# Shaping an antibody interface against a YcfA family protein

The target is a bacterial YcfA family protein, or possibly one domain of it. Its site consists largely of loops, with neighboring strand and helix residues, and is rich in arginine and lysine.

Target sequence: MPNRHPLTLKDFIKKLKKFGVVSMARSRGKGSEIILLKPDSEGSTKGAQYPIKNHGKKTTIHVPVIKAALRRFDINEDEFWN

The binder is an antibody Fv. Starting sequences: VH: QVQLVQSGSELKKPGASVKVSCKASEYNKTSVSINWVKQAPGQGFEWMGWIDVGNGKPTYAQGFTGRFVFSLDTSVSTAYLQISSLKAEDTATYYCANRTVDDVSYWGQGTTVTVSS VL: DVVMTQTPPSLPVNPGEPASISCRSSQSLVFVDGETYLHWYLQKPGQSPQLLIYKVSNRLSGVPDRFSGSGSGTDFTLKISWVEAEDVGVYFCSQDTDTPETFGGGTKLEIK

The predicted pose of the binder on its target:
């Protein structure tokens, strides 16, 4: 298996943007929840969602969570890690 | 493109209640949250909190956890701010602001609530 | 709470002259997603606040290109390349990188 590794929250969100996923925070601050959303149409709040806990700058997204999110958004793992 | 229209200004006595409405044409499709903002006479803006459009759950800023209630009626695309047991310090203009998925916020025209005996 | 310090509080200008408004935050406005949630509004006399610039430099559709935003971290600037009579009002910055959302004290732009 190629190098599949934990990502920072920032890098995970940045990579997901290439696949049409946006981040949607209800509020911002330590302990808040970020909703990852793949909208059904541009600007819509409707579509597949995956919640991520914001533990601050040090938040690490581990590989099992990355895989689960990719599955939720129907994103090919090999394309994501490319 | 999103227009928010608030209810008219109100003159109230101490101890009364007021309910401010905030109506938009498109809350359910693009709206993430409705935020409420207070501006007392001669003062800056103070964020009061917000209500989640998707699940209707409010979050209140510190200082607004008592007499203030946010609610949402998606069937008529209207958000509400209710203030009970009105005090003189509640005299202010209250704004609603709709935040979208694209991080854009649209504000209502404001509703002035005046509390005097 | 994030303190937003806005200068100047009053800005008289002649029509056709440039204008510049500064906003400084007490802490970085860069959120964990790499975005900076600093916004600029104009409240014209008797009107709702209207968004001009969101996330530092993104001009909202319909806002004239003579308005521009710049900055990073804690220091931000709104510039008007040339001022027109319709630009009169109170400008304010806001942040929602952290809770509670907070606002600058405002800058009243007026024609000399």
């Amino acid at each position: 298996m190629p190098n599949r590794h934990p990502l920072t929250l920032k890098d995970f969100i940045k990579k997901l943007k290439k696949f049409g996923v946006v981040s949607m925070a209800r509020s911002r601050g330590k302990g808040s929840e970020i909703i990852l959303l793949k909208p059904d149409s541009e600007g819509s709040t409707k579509g597949a969602q995956y919640p991520i806990k914001n533990h601050g700058k040090k938040t690490t997204i581990h590989v099992p969570v990355i895989k689960a999110a990719l599955r939720r958004f129907d994103i090919n793992e090999d394309e994501f890690w490319n | 493109q999103v227009q928010l229209v608030q209810s008219g200004s109100e003159l109230k006595k101490p101890g009364a209640s007021v309910k401010v409405s905030c109506k938009a044409s498109e809350y359910n499709k693009t709206s993430v949250s409705i935020n409420w903002v207070k501006q007392a006479p001669g003062q800056g803006f103070e964020w009061m909190g917000w209500i989640d459009v998707g699940n209707g759950k409010p979050t209140y800023a510190q200082g607004f956890t008592g007499r203030f209630v946010f609610s949402l009626d998606t069937s008529v695309s209207t958000a509400y701010l209710q203030i009970s047991s009105l005090k003189a310090e509640d005299t202010a203009t209250y704004y609603c602001a709709n935040r979208t998925v694209d991080d854009v916020s649209y504000w209502g025209q404001g509703t002035t609530v005046t509390v005097s005996s | 709470d994030v303190v937003m310090t806005q200068t100047p509080p009053s800005l008289p200008v002649n029509p056709g002259e440039p204008a510049s408004i500064s906003c400084r935050s007490s802490q970085s406005l860069v959120f964990v997603d790499g975005e900076t949630y600093l916004h600029w509004y104009l409240q014209k006399p008797g009107q709702s606040p209207q968004l001009l610039i969101y996330k530092v430099s993104n001009r909202l559709s319909g806002v004239p290109d003579r308005f521009s935003g710049s900055g990073s971290g804690t220091d931000f600037t709104l510039k008007i390349s040339w001022v027109e009579a319709e630009d009169v009002g109170v400008y304010f910055c806001s942040q929602d990188t952290d809770t509670p959302e907070t606002f600058g004290g405002g800058t009243k732009l007026e024609i000399k």

Numbering is sequential along each chain. Binder residues are labeled heavy or light, and all others belong to the target. Every structure and change in binding here comes from computation, not measurement. Each mutant is built from, and compared with, the working design, the best one so far.

## 1. Light 32 and 98

What comes of changing light valine 32 to threonine and light aspartate 98 to tyrosine?

The mutant is expected to be a weaker binder, and its pose is uncertain. Light Val32, in CDR-L1, rests against the target's Leu9, Asn54, Gly56 and Lys57, while light Asp98 only grazes Arg28 and Gly29. Threonine trades a methyl for a hydroxyl, which may suit that contact less well, but the bulky tyrosine could also be responsible.

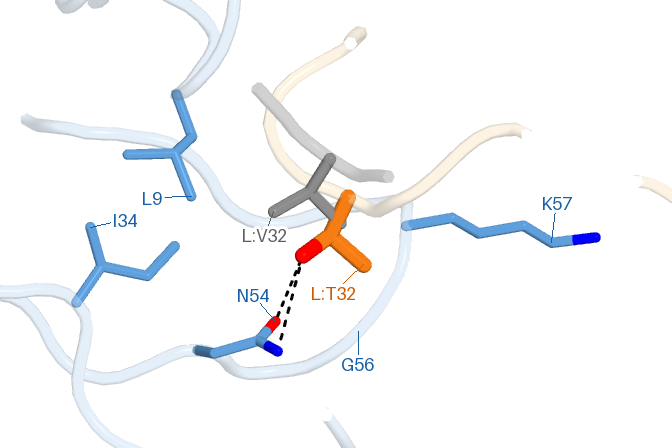
Light valine 32 to threonine near Leu9, Asn54 and Lys57, with the old side chain gray, the new one orange and target residues blue. These views use one predicted model apiece and draw its polar contacts as dashes; a bond that most other predictions lack is treated as absent in the text.

## 2. Heavy 99 and light 35

How do heavy arginine 99 to leucine and light glutamate 35 to aspartate fare?

The pair is computed to be strongly unfavorable, with no reliable pose. Heavy Arg99, in CDR-H3, lies near the like-charged Arg28, so removing its charge might seem helpful. Any such relief is apparently outweighed: the arginine may serve another purpose, or the shorter aspartate may miss the salt bridge light Glu35 makes with Lys17.

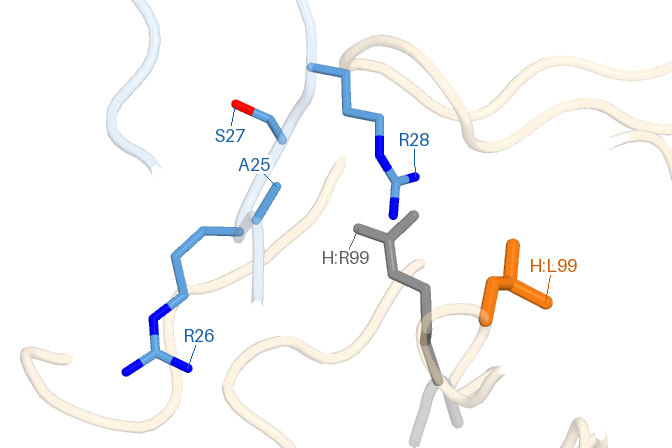
Heavy arginine 99 to leucine near Arg26 and Arg28, overlaid on the working design's pose.

## 3. Heavy 52 and light 31

What if heavy aspartate 52 becomes glutamate and light phenylalanine 31 becomes proline?

This is predicted to destabilize the complex greatly, leaving the pose unresolved. Heavy Asp52 forms a salt bridge with Arg26, and light Phe31 lies against Arg28 and Ile34. Glutamate keeps the charge but may misplace it, while proline removes the aromatic ring and constrains the backbone.

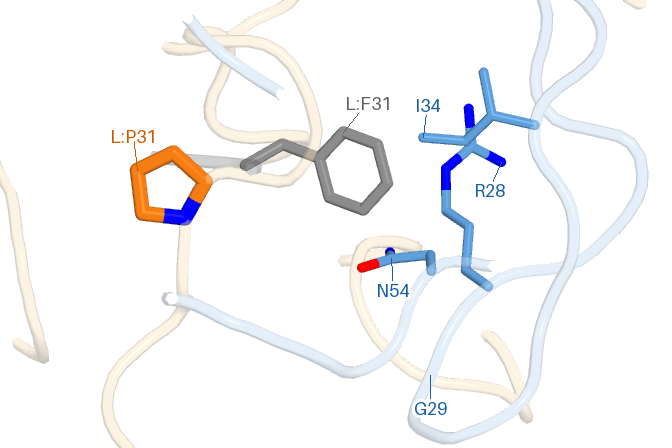
Light phenylalanine 31 to proline beside Arg28 and Ile34.

## 4. Light 31 and 37

What follows from light phenylalanine 31 to threonine with light tyrosine 37 to histidine?

A much weaker binder is expected, and it cannot be placed with confidence. Both original rings contact Arg28. Aromatic faces suit arginine's flat, charged end, and the smaller, polar replacements probably cover it less well.

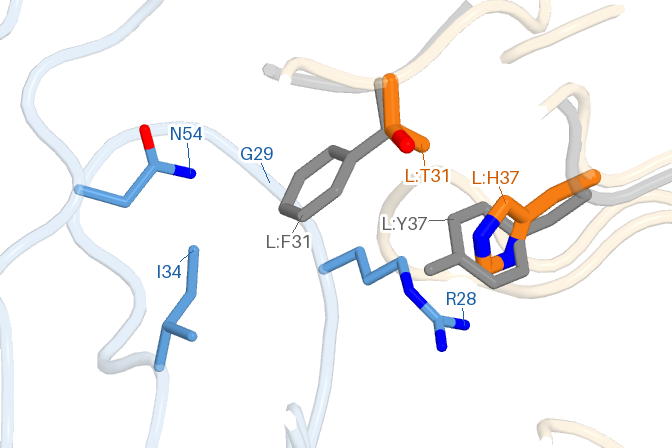
Light phenylalanine 31 to threonine and tyrosine 37 to histidine around Arg28 and Ile34, overlaid on the working design's pose.

## 5. Light 31 and 37 again

And light phenylalanine 31 to leucine with light tyrosine 37 to phenylalanine?

These too are computed to be highly unfavorable, with an uncertain pose. Light 31 stays hydrophobic and light 37 loses only its hydroxyl, so hydrophobicity alone seems insufficient around Arg28. The missing ring, the missing hydroxyl or both could matter.

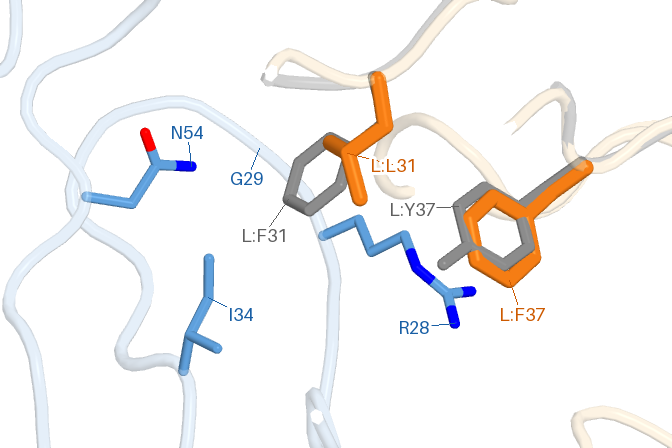
Light phenylalanine 31 to leucine and tyrosine 37 to phenylalanine around Arg28 and Ile34, overlaid on the working design's pose.

## 6. Light 31 and 97

What happens with light phenylalanine 31 to leucine and light threonine 97 to serine?

Marked destabilization is predicted, and no dependable pose emerges. Light Thr97 hardly reaches Arg28, and serine is a modest change. Suspicion therefore falls on the leucine shared with the previous mutant, though it is not tested alone.

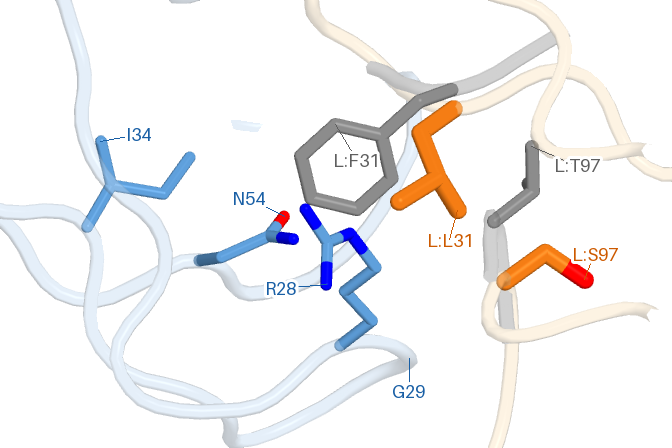
Light phenylalanine 31 to leucine and threonine 97 to serine near Arg28, Gly29 and Ile34.

## 7. Heavy 32 and light 31

How does heavy valine 32 to leucine combine with light phenylalanine 31 to valine?

The mutant is expected to bind far more weakly, in a pose that remains unclear. Heavy Val32 touches Met24, and leucine changes the shape of that hydrophobic contact. Still, every mutant lacking light Phe31 has fared badly, which suggests its ring matters.

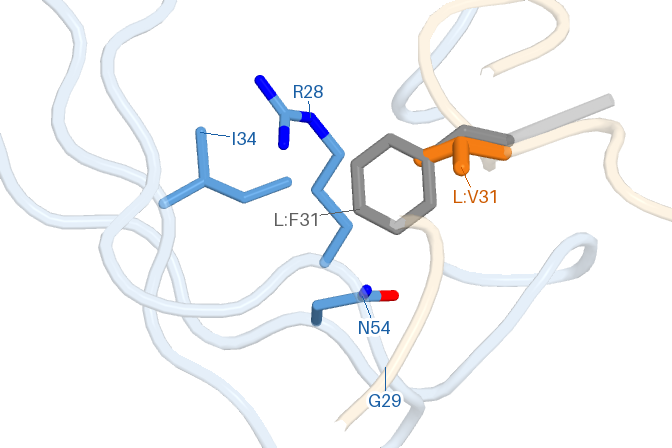
Light phenylalanine 31 to valine beside Arg28 and Ile34.

## 8. Light 32 and 96

What is the effect of light valine 32 to asparagine and light aspartate 96 to tryptophan?

It is computed to be unfavorable, with the pose in doubt. Light Asp96, in CDR-L3, holds Arg28 through a salt bridge and a backbone hydrogen bond. Tryptophan cannot supply that charge, and asparagine puts a polar amide near Leu9. Either could explain the result.

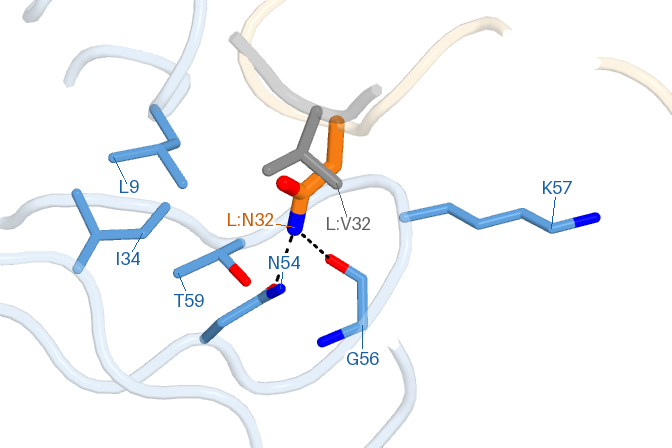
Light valine 32 to asparagine near Leu9, Asn54 and Lys57.

## 9. Heavy 32 and 101

What comes of heavy valine 32 to isoleucine and heavy valine 101 to isoleucine?

Together they are predicted to stabilize the complex, and this mutant becomes the working design. Heavy Ile32 keeps the Met24 contact. Heavy Ile101 keeps Thr45 and also reaches Val22 and Gly43. Isoleucine adds a carbon while preserving valine's branching, plausibly filling spare room, although the credit cannot be divided.

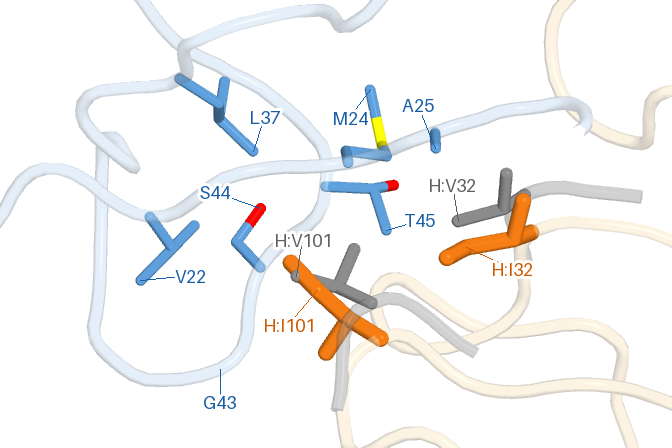
Heavy valines 32 and 101 to isoleucine near Val22, Met24, Gly43 and Thr45.

## 10. Light 98 and 101

What if light aspartate 98 and light glutamate 101 both become glutamine?

Predicted binding is essentially unchanged, so neither is kept. Light 98 still only brushes Arg28 and Gly29, losing its faint contact with Lys30, and light 101 has no steady partner before or after. Light Thr99 gains a backbone-to-backbone hydrogen bond with Arg28. These peripheral charges appear dispensable, even facing a basic site.

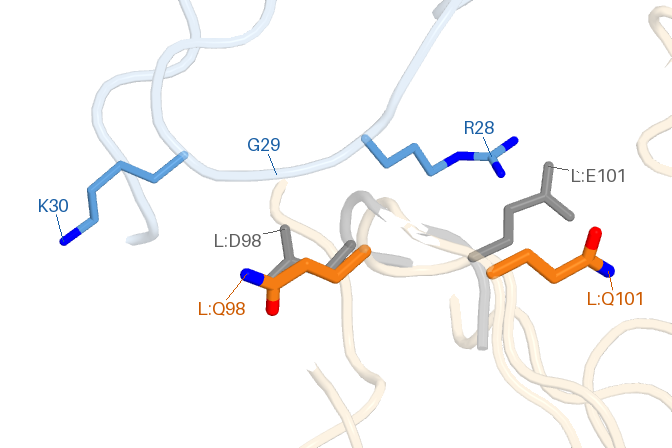
Light aspartate 98 and glutamate 101 to glutamine, shown with Arg28, Gly29 and Lys30.

## 11. Heavy 99 and light 32

How do heavy arginine 99 to glutamate and light valine 32 to serine fare?

A far weaker binder is expected, with no trustworthy pose. Glutamate looks complementary to Arg28, but in the working design heavy Arg99 hydrogen-bonds to the backbone of Ala25 and Arg26. Glutamate cannot donate such bonds, and neither can the leucine tried earlier. Serine also offers less hydrophobic surface at light 32, so the cause remains ambiguous.

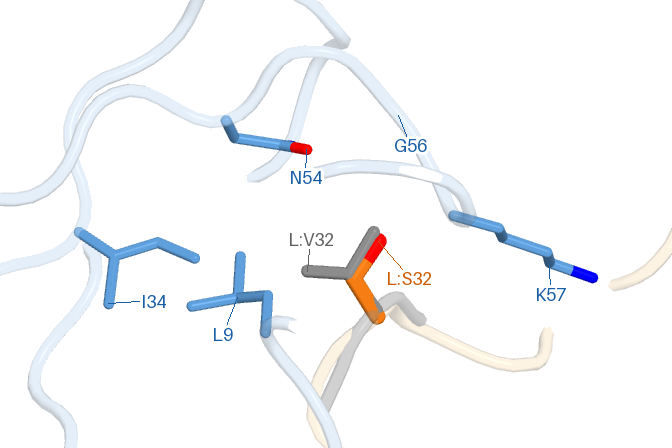
Light valine 32 to serine near Leu9, Asn54 and Lys57, overlaid on the working design's pose.

## 12. Heavy 30 and light 32

What follows from heavy threonine 30 to valine with light valine 32 to isoleucine?

The pair is computed to be about neutral, and the working design stays. Heavy 30 touches Gly43 either way. Light Ile32 retains valine's partners and adds Ile34. Elsewhere, light Thr99 gains a backbone hydrogen bond with Arg28, while heavy Ile101 loses Thr45. Gains and losses may simply cancel.

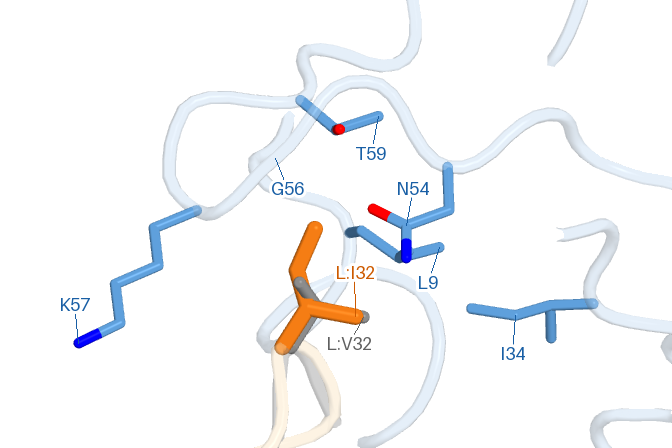
Light valine 32 to isoleucine among Leu9, Ile34, Asn54 and Lys57.

## 13. Light 32 and 98 again

What happens with light valine 32 to glutamine and light aspartate 98 to tyrosine?

They are predicted to destabilize the complex severely, and the pose is unreliable. Glutamine brings a long polar side chain to valine's place by Leu9 and Lys57. Every polar residue tried there accompanies weaker predicted binding, but the tyrosine, shared with the first mutant, may also crowd Arg28 and Gly29.

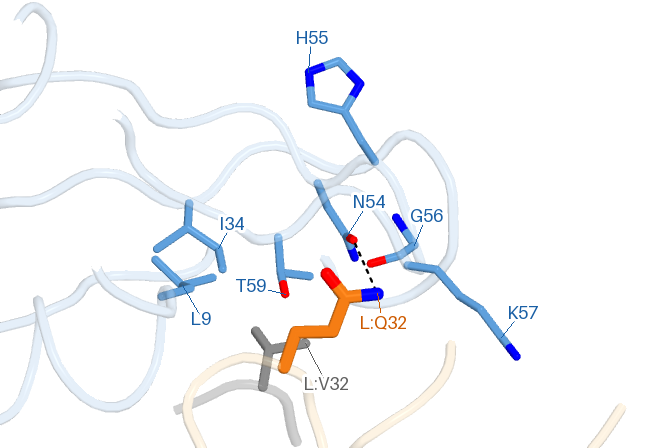
Light valine 32 to glutamine near Leu9, Asn54 and Lys57.

## 14. Heavy 50 and light 32

What is the effect of heavy tryptophan 50 to phenylalanine and light valine 32 to leucine?

This mutant is expected to be a much stronger binder and becomes the working design. Heavy Phe50 keeps a ring against Arg26. Light Leu32 retains Asn54 and Lys57, leaves Leu9 and Gly56, and reaches Lys58. Heavy Ile32 and heavy Arg99 now also press against Arg26, and heavy Ile101 meets Met24. The smaller ring may let Arg26 settle closer, while leucine may suit the lysines' hydrocarbon stems. Neither substitution is tested separately.

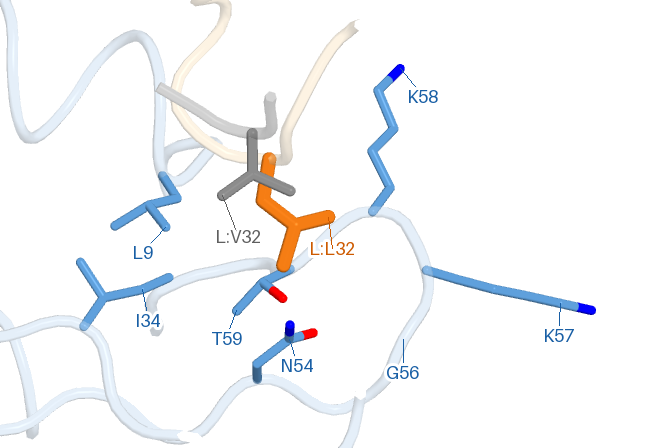
Light valine 32 to leucine near Asn54, Lys57 and Lys58.

## 15. Heavy 50 and light 96

What comes of heavy phenylalanine 50 to histidine and light aspartate 96 to tyrosine?

The change is computed to be strongly unfavorable and is not kept. Heavy His50 hydrogen-bonds to the backbone of Arg26 instead of lying against it. Light Tyr96 touches Arg28 but forfeits the salt bridge and hydrogen bond. Heavy Ile32 loses Arg26, and heavy Arg99 loses its bonds to the target backbone. Heavy Ile101 regains Val22 and Gly43, and light Glu35 regains Lys17, but these outlying contacts apparently cannot make up for a looser hold on the arginines.

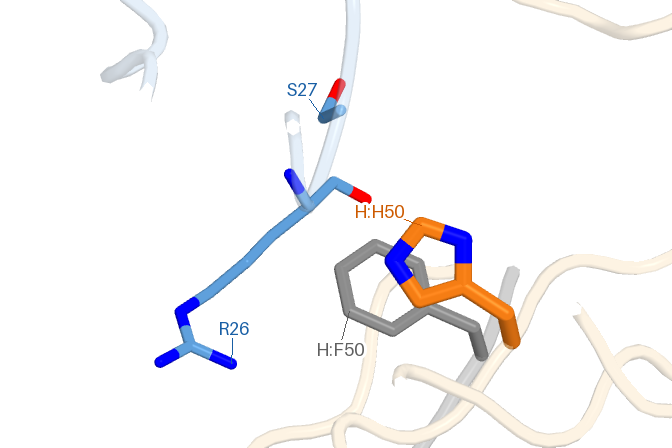
Heavy phenylalanine 50 to histidine beside Arg26 and Ser27.

## What this target wants

The best design overall is mutant 14, which carries heavy Ile32, heavy Phe50, heavy Ile101 and light Leu32. It is expected to bind much more strongly than the starting design, and its modelled interface is moderately confident.

Final sequences: VH: QVQLVQSGSELKKPGASVKVSCKASEYNKTSISINWVKQAPGQGFEWMGFIDVGNGKPTYAQGFTGRFVFSLDTSVSTAYLQISSLKAEDTATYYCANRTIDDVSYWGQGTTVTVSS VL: DVVMTQTPPSLPVNPGEPASISCRSSQSLVFLDGETYLHWYLQKPGQSPQLLIYKVSNRLSGVPDRFSGSGSGTDFTLKISWVEAEDVGVYFCSQDTDTPETFGGGTKLEIK

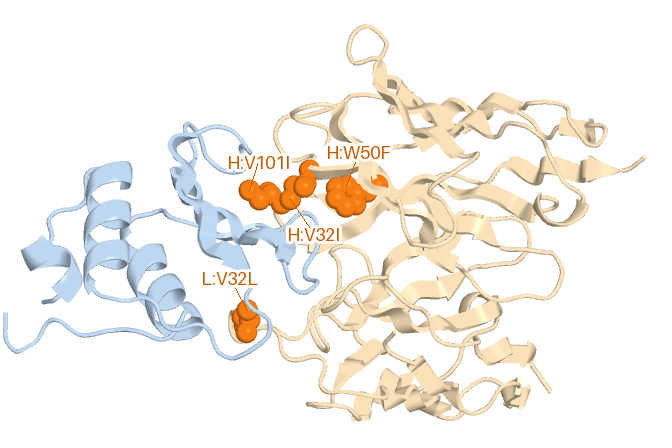
The final complex, with the target pale blue, the binder pale orange and side chains that differ from the start as orange spheres.

The predictions favor meeting the target's Arg26 and Arg28 with both rings and acids. Heavy Phe50 and Asp52 serve Arg26, while light Phe31, light Tyr37, light Asp96 and heavy Asp103 serve Arg28. Heavy Arg99 seems worth keeping for its hydrogen bonds to the target backbone, despite its charge.

Around this center, they favor aliphatic side chains: isoleucine at heavy 32 and 101 against Met24, and leucine at light 32 against Lys57 and Lys58. Heavy Lys29 holds the edge through hydrogen bonds to Ser41 and Thr45.

Since substitutions came in pairs, the warnings are inferences. The predictions argue against losing the ring at light 31, the acid at light 96 or the arginine at heavy 99, and against polar residues at light 32 or tyrosine at light 98.